Substitutions in a nanobody against a putative Lachnospiraceae redox protein

A methionine sits at the center of this site, on a helix beside a β-strand. The target was a putative redox protein and regulator of disulfide bond formation from Lachnospiraceae bacterium JC7, possibly a single domain of it. All structures and outcomes here came from computation, not from experiment.

Target sequence: MESVKDIDVRGLSCPEPVMITTMALKKYKGQALRVIASEAHVSTNVQKLLKKNNIAFELSNESNDYVISFTA

Starting nanobody: QVQLVESGGGLVQAGDSLRLSCAASGLTYTPDAMGWFRQAPGREREFVASIDDSGRPDYGTDSVKGRFAISRDNAKNTMYLQMNSLKPEDTAVYYCAAIRFSPSGRVSSYWGQGTQVTVSS

Here is the predicted structure of the unmutated complex.
């Protein structure tokens, strides 16, 4: 596994980040992804989506951004 | 310039079938994925089905699996959702979407205005 695909949802309004992440989970099944969000509530909603799909993830911070890392 | 237009919604009885269409115009490329979401009053939008640029389908809940079939005509940039054995619980506004994931991580997304599907008992 060489590369991680970034999914940049910074600046997007709800419900777009969760809907985009849903589609990414289907398109990139089995691949390492990072969802990049600028707001805490967007990060929380992405995490809830991943939990509902039984996907383990790591949360980290990069320059005030929330980075959610997981395998789709 | 890019527009997604849903059609095929309406009022039907439980057990009936409907076929939804989503026509995309203004696209100069094949989206990485197209899909259907639905929203019933007082509920959050729910994933229904998706189809990627290779024609690989996926479905949301077990309640739609086996009753709904998604398909795509890339020559016409049109996506279809065949809905069979409809139930009152399928009543919702159905939205189509087209998504492109750039190599840089940027996302281009397009959404239709929605079409109402009402299933009466």
């Amino acid at each position: 596994m060489e590369s991680v695909k970034d999914i940049d949802v910074r600046g997007l309004s709800c419900p777009e980040p969760v809907m985009i992440t849903t589609m990414a989970l289907k398109k990139y099944k089995g691949q390492a992804l990072r969802v990049i969000a600028s707001e805490a509530h967007v990060s929380t909603n992405v995490q809830k989506l991943l939990k509902k799909n039984n996907i383990a993830f790591e949360l980290s911070n990069e320059s005030n951004d929330y980075v959610i890392s997981f395998t789709a | 310039q890019v527009q997604l237009v849903e059609s095929g919604g309406g009022l039907v009885q439980a057990g009936d079938s409907l076929r939804l269409s989503c026509a995309a115009s203004g696209l100069t490329y094949t989206p990485d994925a197209m899909g259907w979401f639905r929203q019933a009053p007082g509920r959050e939008r729910e994933f229904v089905a998706s189809i990627d640029d290779s024609g690989r389908p996926d479905y949301g809940t077990d309640s739609v699996k086996g009753r709904f079939a998604i398909s795509r005509d890339n020559a016409k940039n049109t996506m279809y959702l065949q809905m069979n054995s409809l139930k009152p619980e399928d009543t919702a506004v159905y939205y189509c979407a087209a998504i492109r994931f750039s190599p840089s991580g940027r996302v281009s997304s397009y959404w239709g205005q929605g079409t109402q599907v009402t299933v009466s008992s």

That methionine, Met23, shared the helix with Met19, Ile20, Lys26, Lys27 and Tyr28, while Lys5 to Asp8 lay on the strand. Numbering is sequential along each chain rather than by an antibody scheme. Every residue named up to 28 is the target's, and every one from 30 upward is the nanobody's. Each mutant was made from, and compared with, the best design so far, called the parent.

The first mutant was D53W+P103E. Asp53 in CDR2 formed a salt bridge with target Lys27, and Pro103 in CDR3 grazed Lys5. Predicted binding was weaker. Trp53 found no lasting partner, and a backbone hydrogen bond to Lys5 passed from Ser102 to Glu103. A new Asp58–Lys26 salt bridge apparently did not make up for the losses.

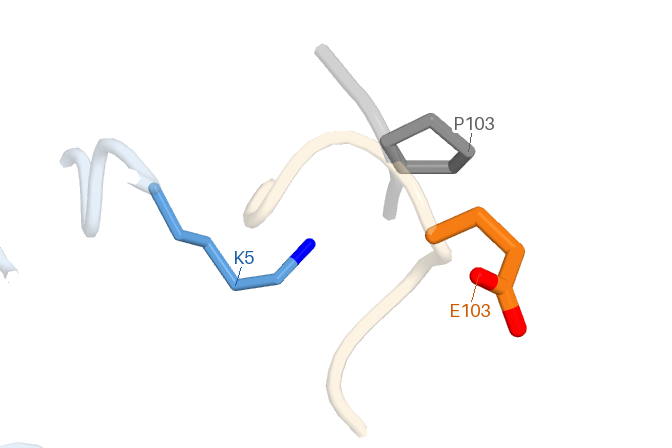
P103E beside target Lys5, with the old side chain gray, the new one orange and the target blue. Throughout, dashed lines are the polar contacts of just the one model drawn; a bond that most other predictions lack is treated as absent in the text.

I99L+R100K+S109T made conservative changes in CDR3. Ile99 rested on target Met23, Arg100 had no stable contact, and Ser109 brushed Glu16 and Ile20. The modelled interaction got weaker. Leu99 and Thr109 both reached Ile20, but Ser102 lost its bond to Lys5, perhaps because the loop settled differently.

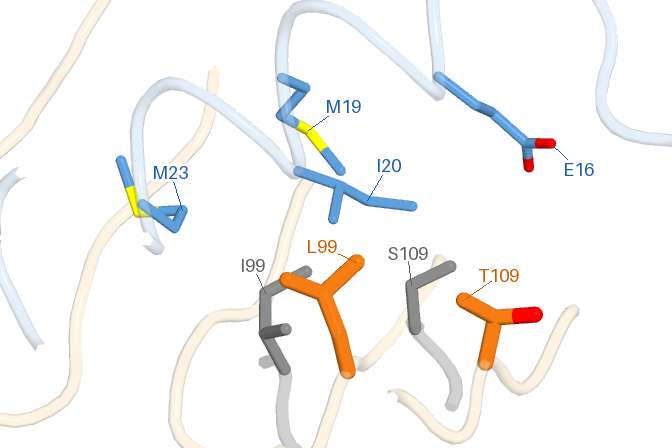
I99L and S109T with target Glu16, Met19, Ile20 and Met23.

G35K replaced a CDR1 glycine that lay just within reach of target Met23. It was predicted to diminish binding sharply, and no reliable complex emerged. A long, charged side chain probably had no room against the hydrophobic helix face.

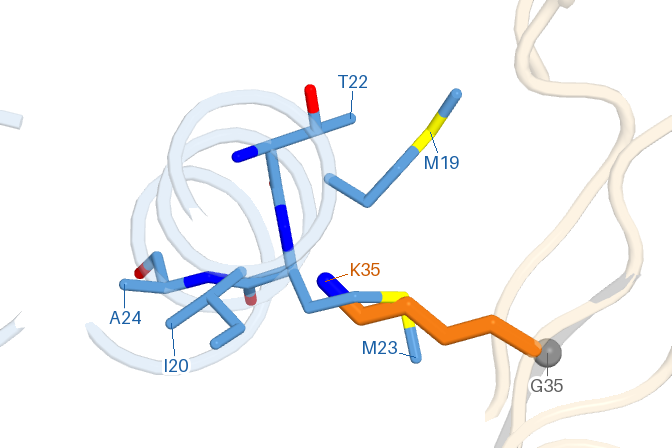
G35K laid onto the parent's pose, with target Met19, Ile20 and Thr22 to Ala24.

In D32Y+F101W, CDR1's Asp32 had leaned on target Lys27, while CDR3's Phe101 had nestled among Lys5, Ile7, Ile20, Met23, Ala24 and Tyr28. This mutant was expected to be a much weaker binder. Its placement was too uncertain to read contacts from, though either larger ring could have crowded the interface.

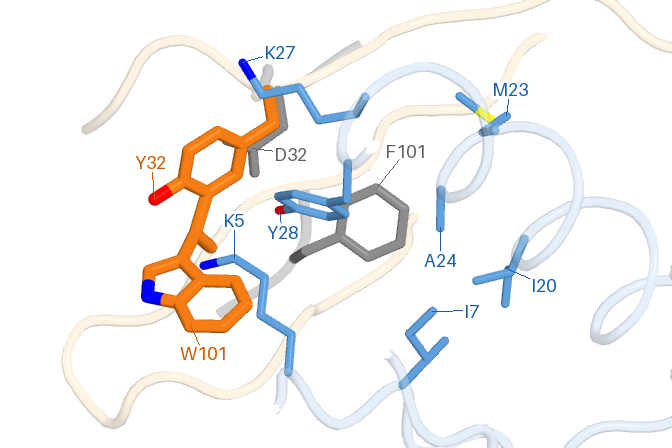
F101W and D32Y with target Lys5, Ile7, Ile20, Met23, Ala24, Lys27 and Tyr28.

Y59F removed the hydroxyl from a CDR2 tyrosine that only skimmed target Lys26. Predicted affinity was lower. Phe59 made no persistent contact, but so small a change at the interface hardly explains the result.

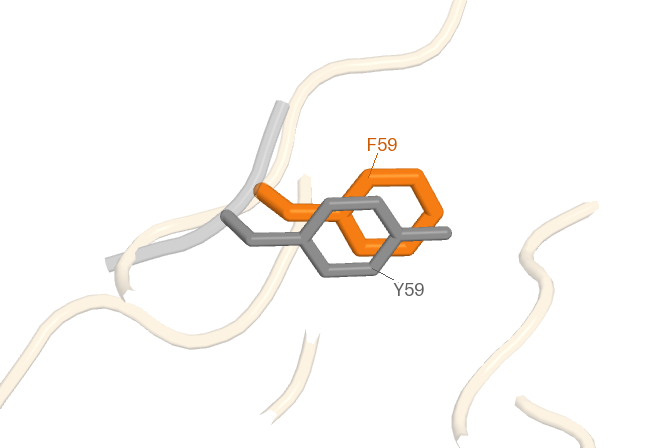
Y59F, with no target residue near enough to draw.

A33T+D53N+F101Q changed Ala33, at the edge of target Met23, along with the Asp53 salt bridge and the Phe101 ring between helix and strand. Predicted binding was weaker, and the nanobody shifted. Thr33 met Met23 and Asn53 hydrogen-bonded to Lys27, but Gln101 held only Lys5, and the backbone bonds from Ser102 and Gly105 to the strand disappeared. Polar glutamine was probably a poor match for the hydrophobic groove.

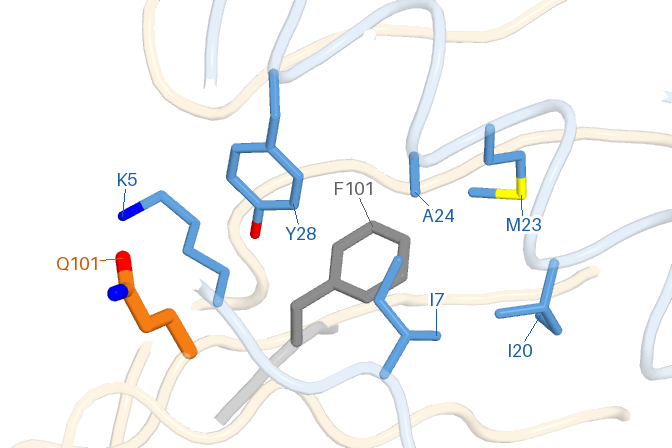
F101Q with target Lys5, Ile7, Ile20, Met23, Ala24 and Tyr28.

F101P+S102N+G105L altered the same ring and the two residues whose backbones bonded to target Lys5 and Asp8. The combination was predicted to diminish binding. In a shifted pose, Leu105 and Val107 paired with the backbone of Asp6, but Asn102 lost contact and Pro101 scarcely reached Lys5 and Tyr28. The new pairing seemingly could not offset the lost packing.

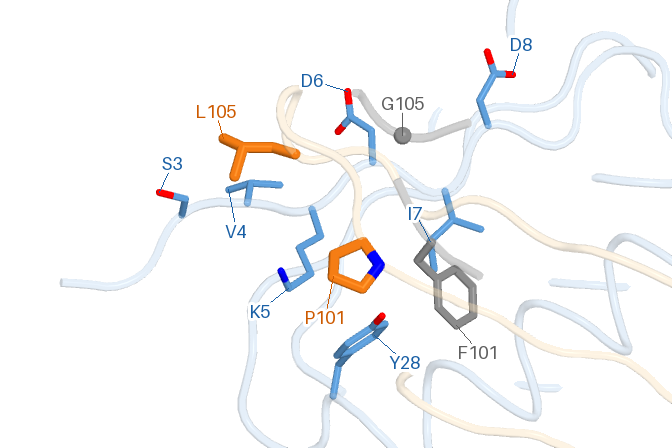
F101P and G105L with target Ser3 to Asp8 and Tyr28.

I99K+F101P replaced two hydrophobic CDR3 residues that both covered target Met23. Predicted affinity was far lower, with no dependable binding arrangement. Placing a charge on that surface while removing the ring was plausibly too disruptive.

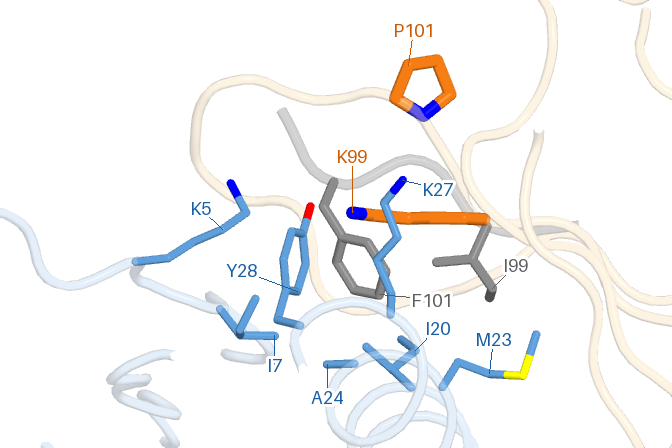
F101P and I99K laid onto the parent's pose, with target Lys5, Ile7, Ile20, Met23, Ala24, Lys27 and Tyr28.

D52R reversed the charge of a CDR2 residue in faint contact with target Lys27. Predicted binding was essentially unchanged. Arg52 lay along Lys26 and hydrogen-bonded to its backbone, a gain perhaps cancelled by repulsion from the two lysines.

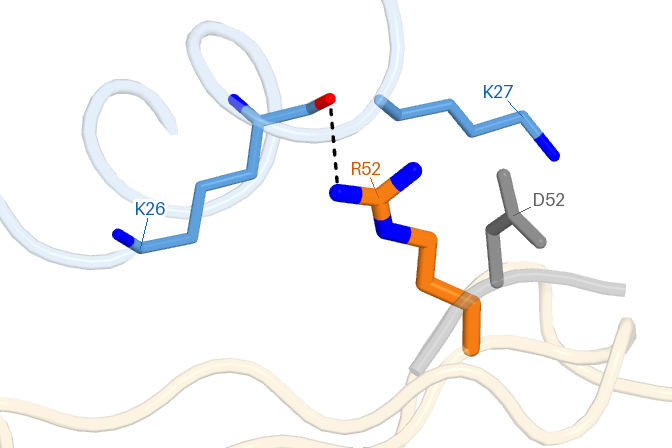
D52R with target Lys26 and Lys27.

D53I+P103S+G105A involved the salt bridge to target Lys27, the proline near Lys5 and the glycine paired with Asp8. The modelled interaction got weaker. Ala105 kept that pairing and added contact with Asp6, and Ser103 stayed marginal, but Ile53 touched nothing consistently. The missing salt bridge was the likeliest cause.

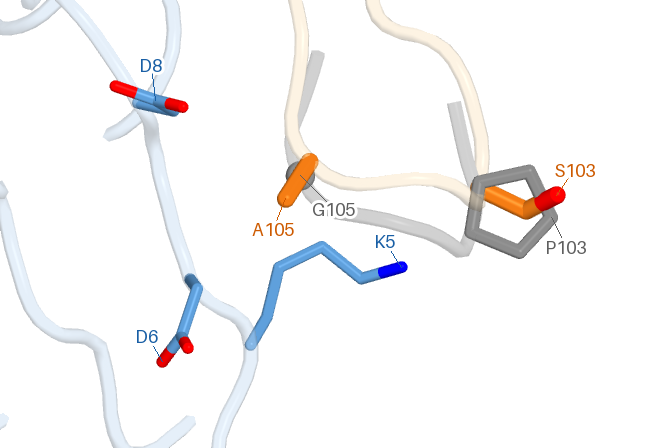
G105A and P103S with target Lys5, Asp6 and Asp8.

F101Y added a hydroxyl to the ring lodged between the target's helix and strand. It was predicted to boost binding and became the parent. Tyr101 kept most of the packing, hydrogen-bonded to the backbones of Ile20 and Ala24, and bonded to Lys5 through its own backbone; Ser109 also closed on Ile20. The hydroxyl probably helped by adding polar anchoring with little extra bulk.

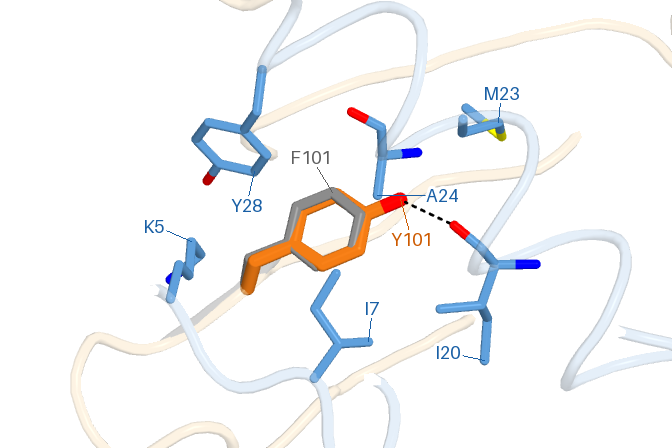
F101Y with target Lys5, Ile7, Ile20, Met23, Ala24 and Tyr28.

V107I+S109G changed two CDR3 residues that both rested on target Ile20. Predicted affinity was higher, and both substitutions were carried forward. Ile107 now lay against Lys5, Ile7 and Tyr28 and paired with the backbone of Asp6, while Gly109 hardly met Ile20. Tyr101 gave up Ile7 and its bonds to Lys5 and Ile20, but Asp32 gained a hydrogen bond to Tyr28 and Asp52 a salt bridge to Lys27. The pair appeared to reseat the loop, with Ile107 taking over part of the ring's role.

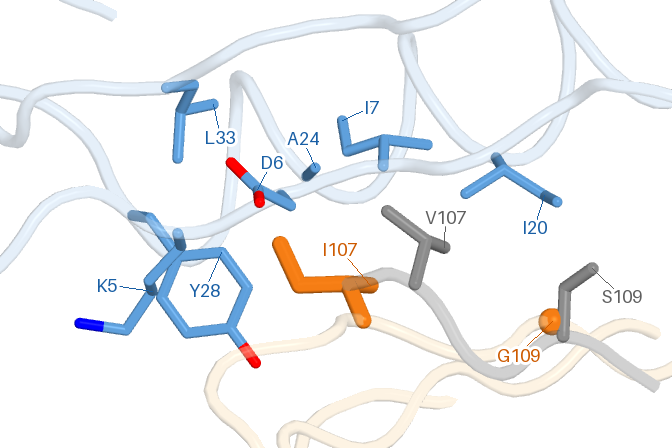
V107I and S109G, the old binder laid onto the new pose, with target Lys5 to Ile7, Ile20, Ala24, Tyr28 and Leu33.

T30P+S54D changed a CDR1 and a CDR2 residue, neither in regular contact with the target. Predicted binding stayed about level, and the parent was kept. Pro30 remained clear and Asp54 only brushed Lys27, probably too peripheral to matter.

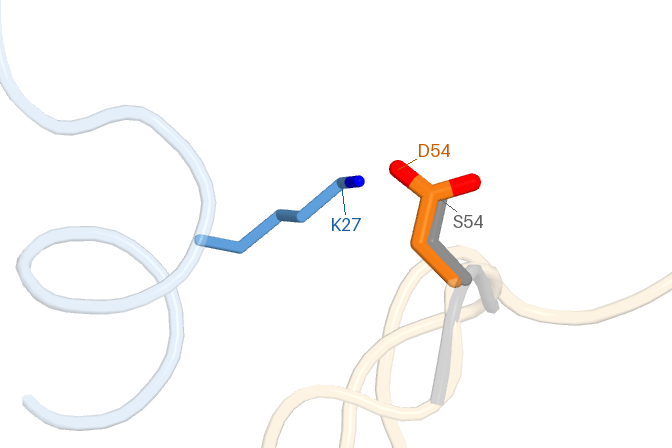
S54D near target Lys27.

In D53S+S54D+Y101L, Asp53 had bridged to target Lys27, Ser54 had been free, and Tyr101 had lain against Lys5. The modelled interaction was about as strong as before, so the parent stayed. Ser53 kept only a glancing contact, Asp54 had none, and Asp32 let go of Lys27 and Tyr28. Leu101 fitted against Lys5 and Tyr28. Its packing may have offset the losses, or Asp52 may have made Asp53 less necessary.

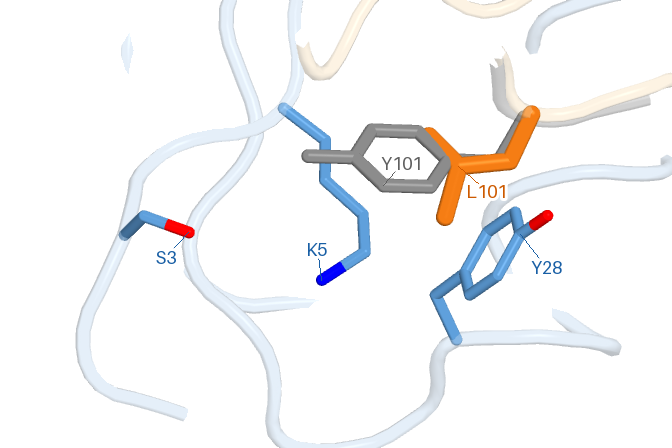
Y101L with target Ser3, Lys5 and Tyr28.

T30P+Y101L+S102D replaced the tyrosine on target Lys5 and two residues then without stable contacts. This mutant was expected to be a stronger binder and became the parent. Leu101 again met Lys5 and Tyr28, Pro30 and Asp102 had no lasting partners, and Asp32 lost its packing against Tyr28. Leucine may have suited the reseated loop, and Asp102 may have felt the nearby lysine's charge, but the contacts did not single out a cause.

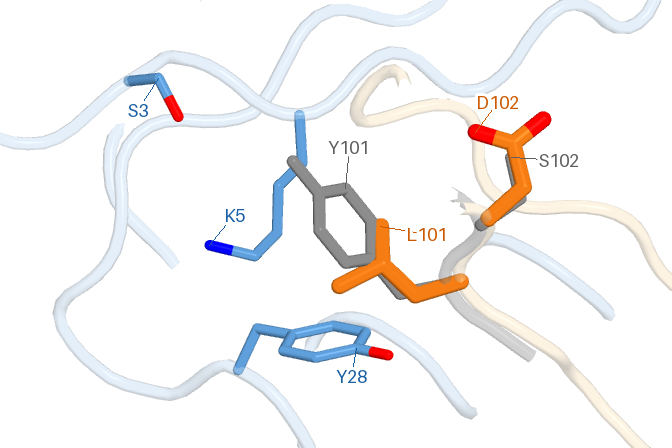
Y101L and S102D with target Ser3, Lys5 and Tyr28.

D32T replaced the aspartate hydrogen-bonded to target Tyr28. Predicted affinity barely moved, and Asp32 was retained. Thr32 made the same bond, suggesting that a small polar group sufficed without the charge.

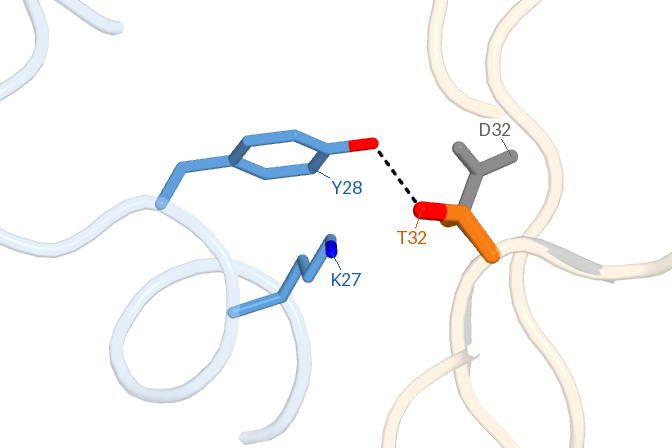
D32T with target Lys27 and Tyr28.

The best design overall carried T30P+F101L+S102D+V107I+S109G relative to the start. Its predicted binding was far stronger, and its interface was modelled with confidence.

Final nanobody: QVQLVESGGGLVQAGDSLRLSCAASGLTYPPDAMGWFRQAPGREREFVASIDDSGRPDYGTDSVKGRFAISRDNAKNTMYLQMNSLKPEDTAVYYCAAIRLDPSGRISGYWGQGTQVTVSS

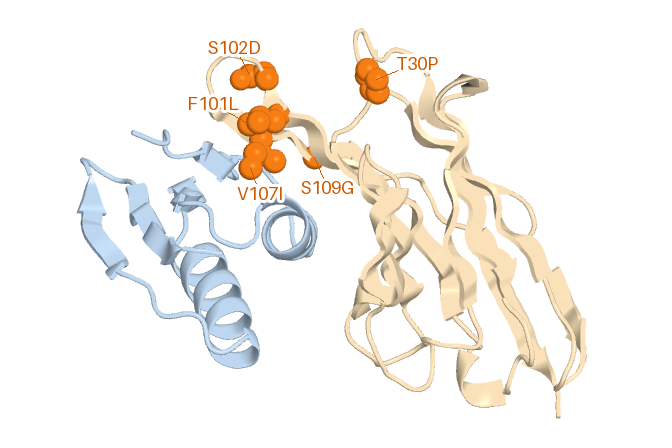
The final complex, target pale blue and nanobody pale orange, with side chains that differ from the start as orange spheres.

For this target, the predictions favor hydrophobic cover over the helix from Met19 to Ala24, supplied by the nanobody's Phe37, Phe47, Ile99 and Trp111. They favor Leu101 and Ile107 together against target Lys5 and Tyr28, with tyrosine preferred to phenylalanine at 101 while 107 was valine. Along the strand, the backbones of Gly105 and Ile107 pair with Asp6, and Arg106 forms a salt bridge with Asp8. Aspartates at 52 and 53 complement target Lys27, and a small polar residue at 32 suits Tyr28. The predictions disfavor lysine at 35 and the loss of the Tyr59 hydroxyl. On evidence from combined substitutions only, they also argue against lysine at 99, hydrophobic residues at 53, tyrosine at 32, and proline, glutamine or tryptophan at 101.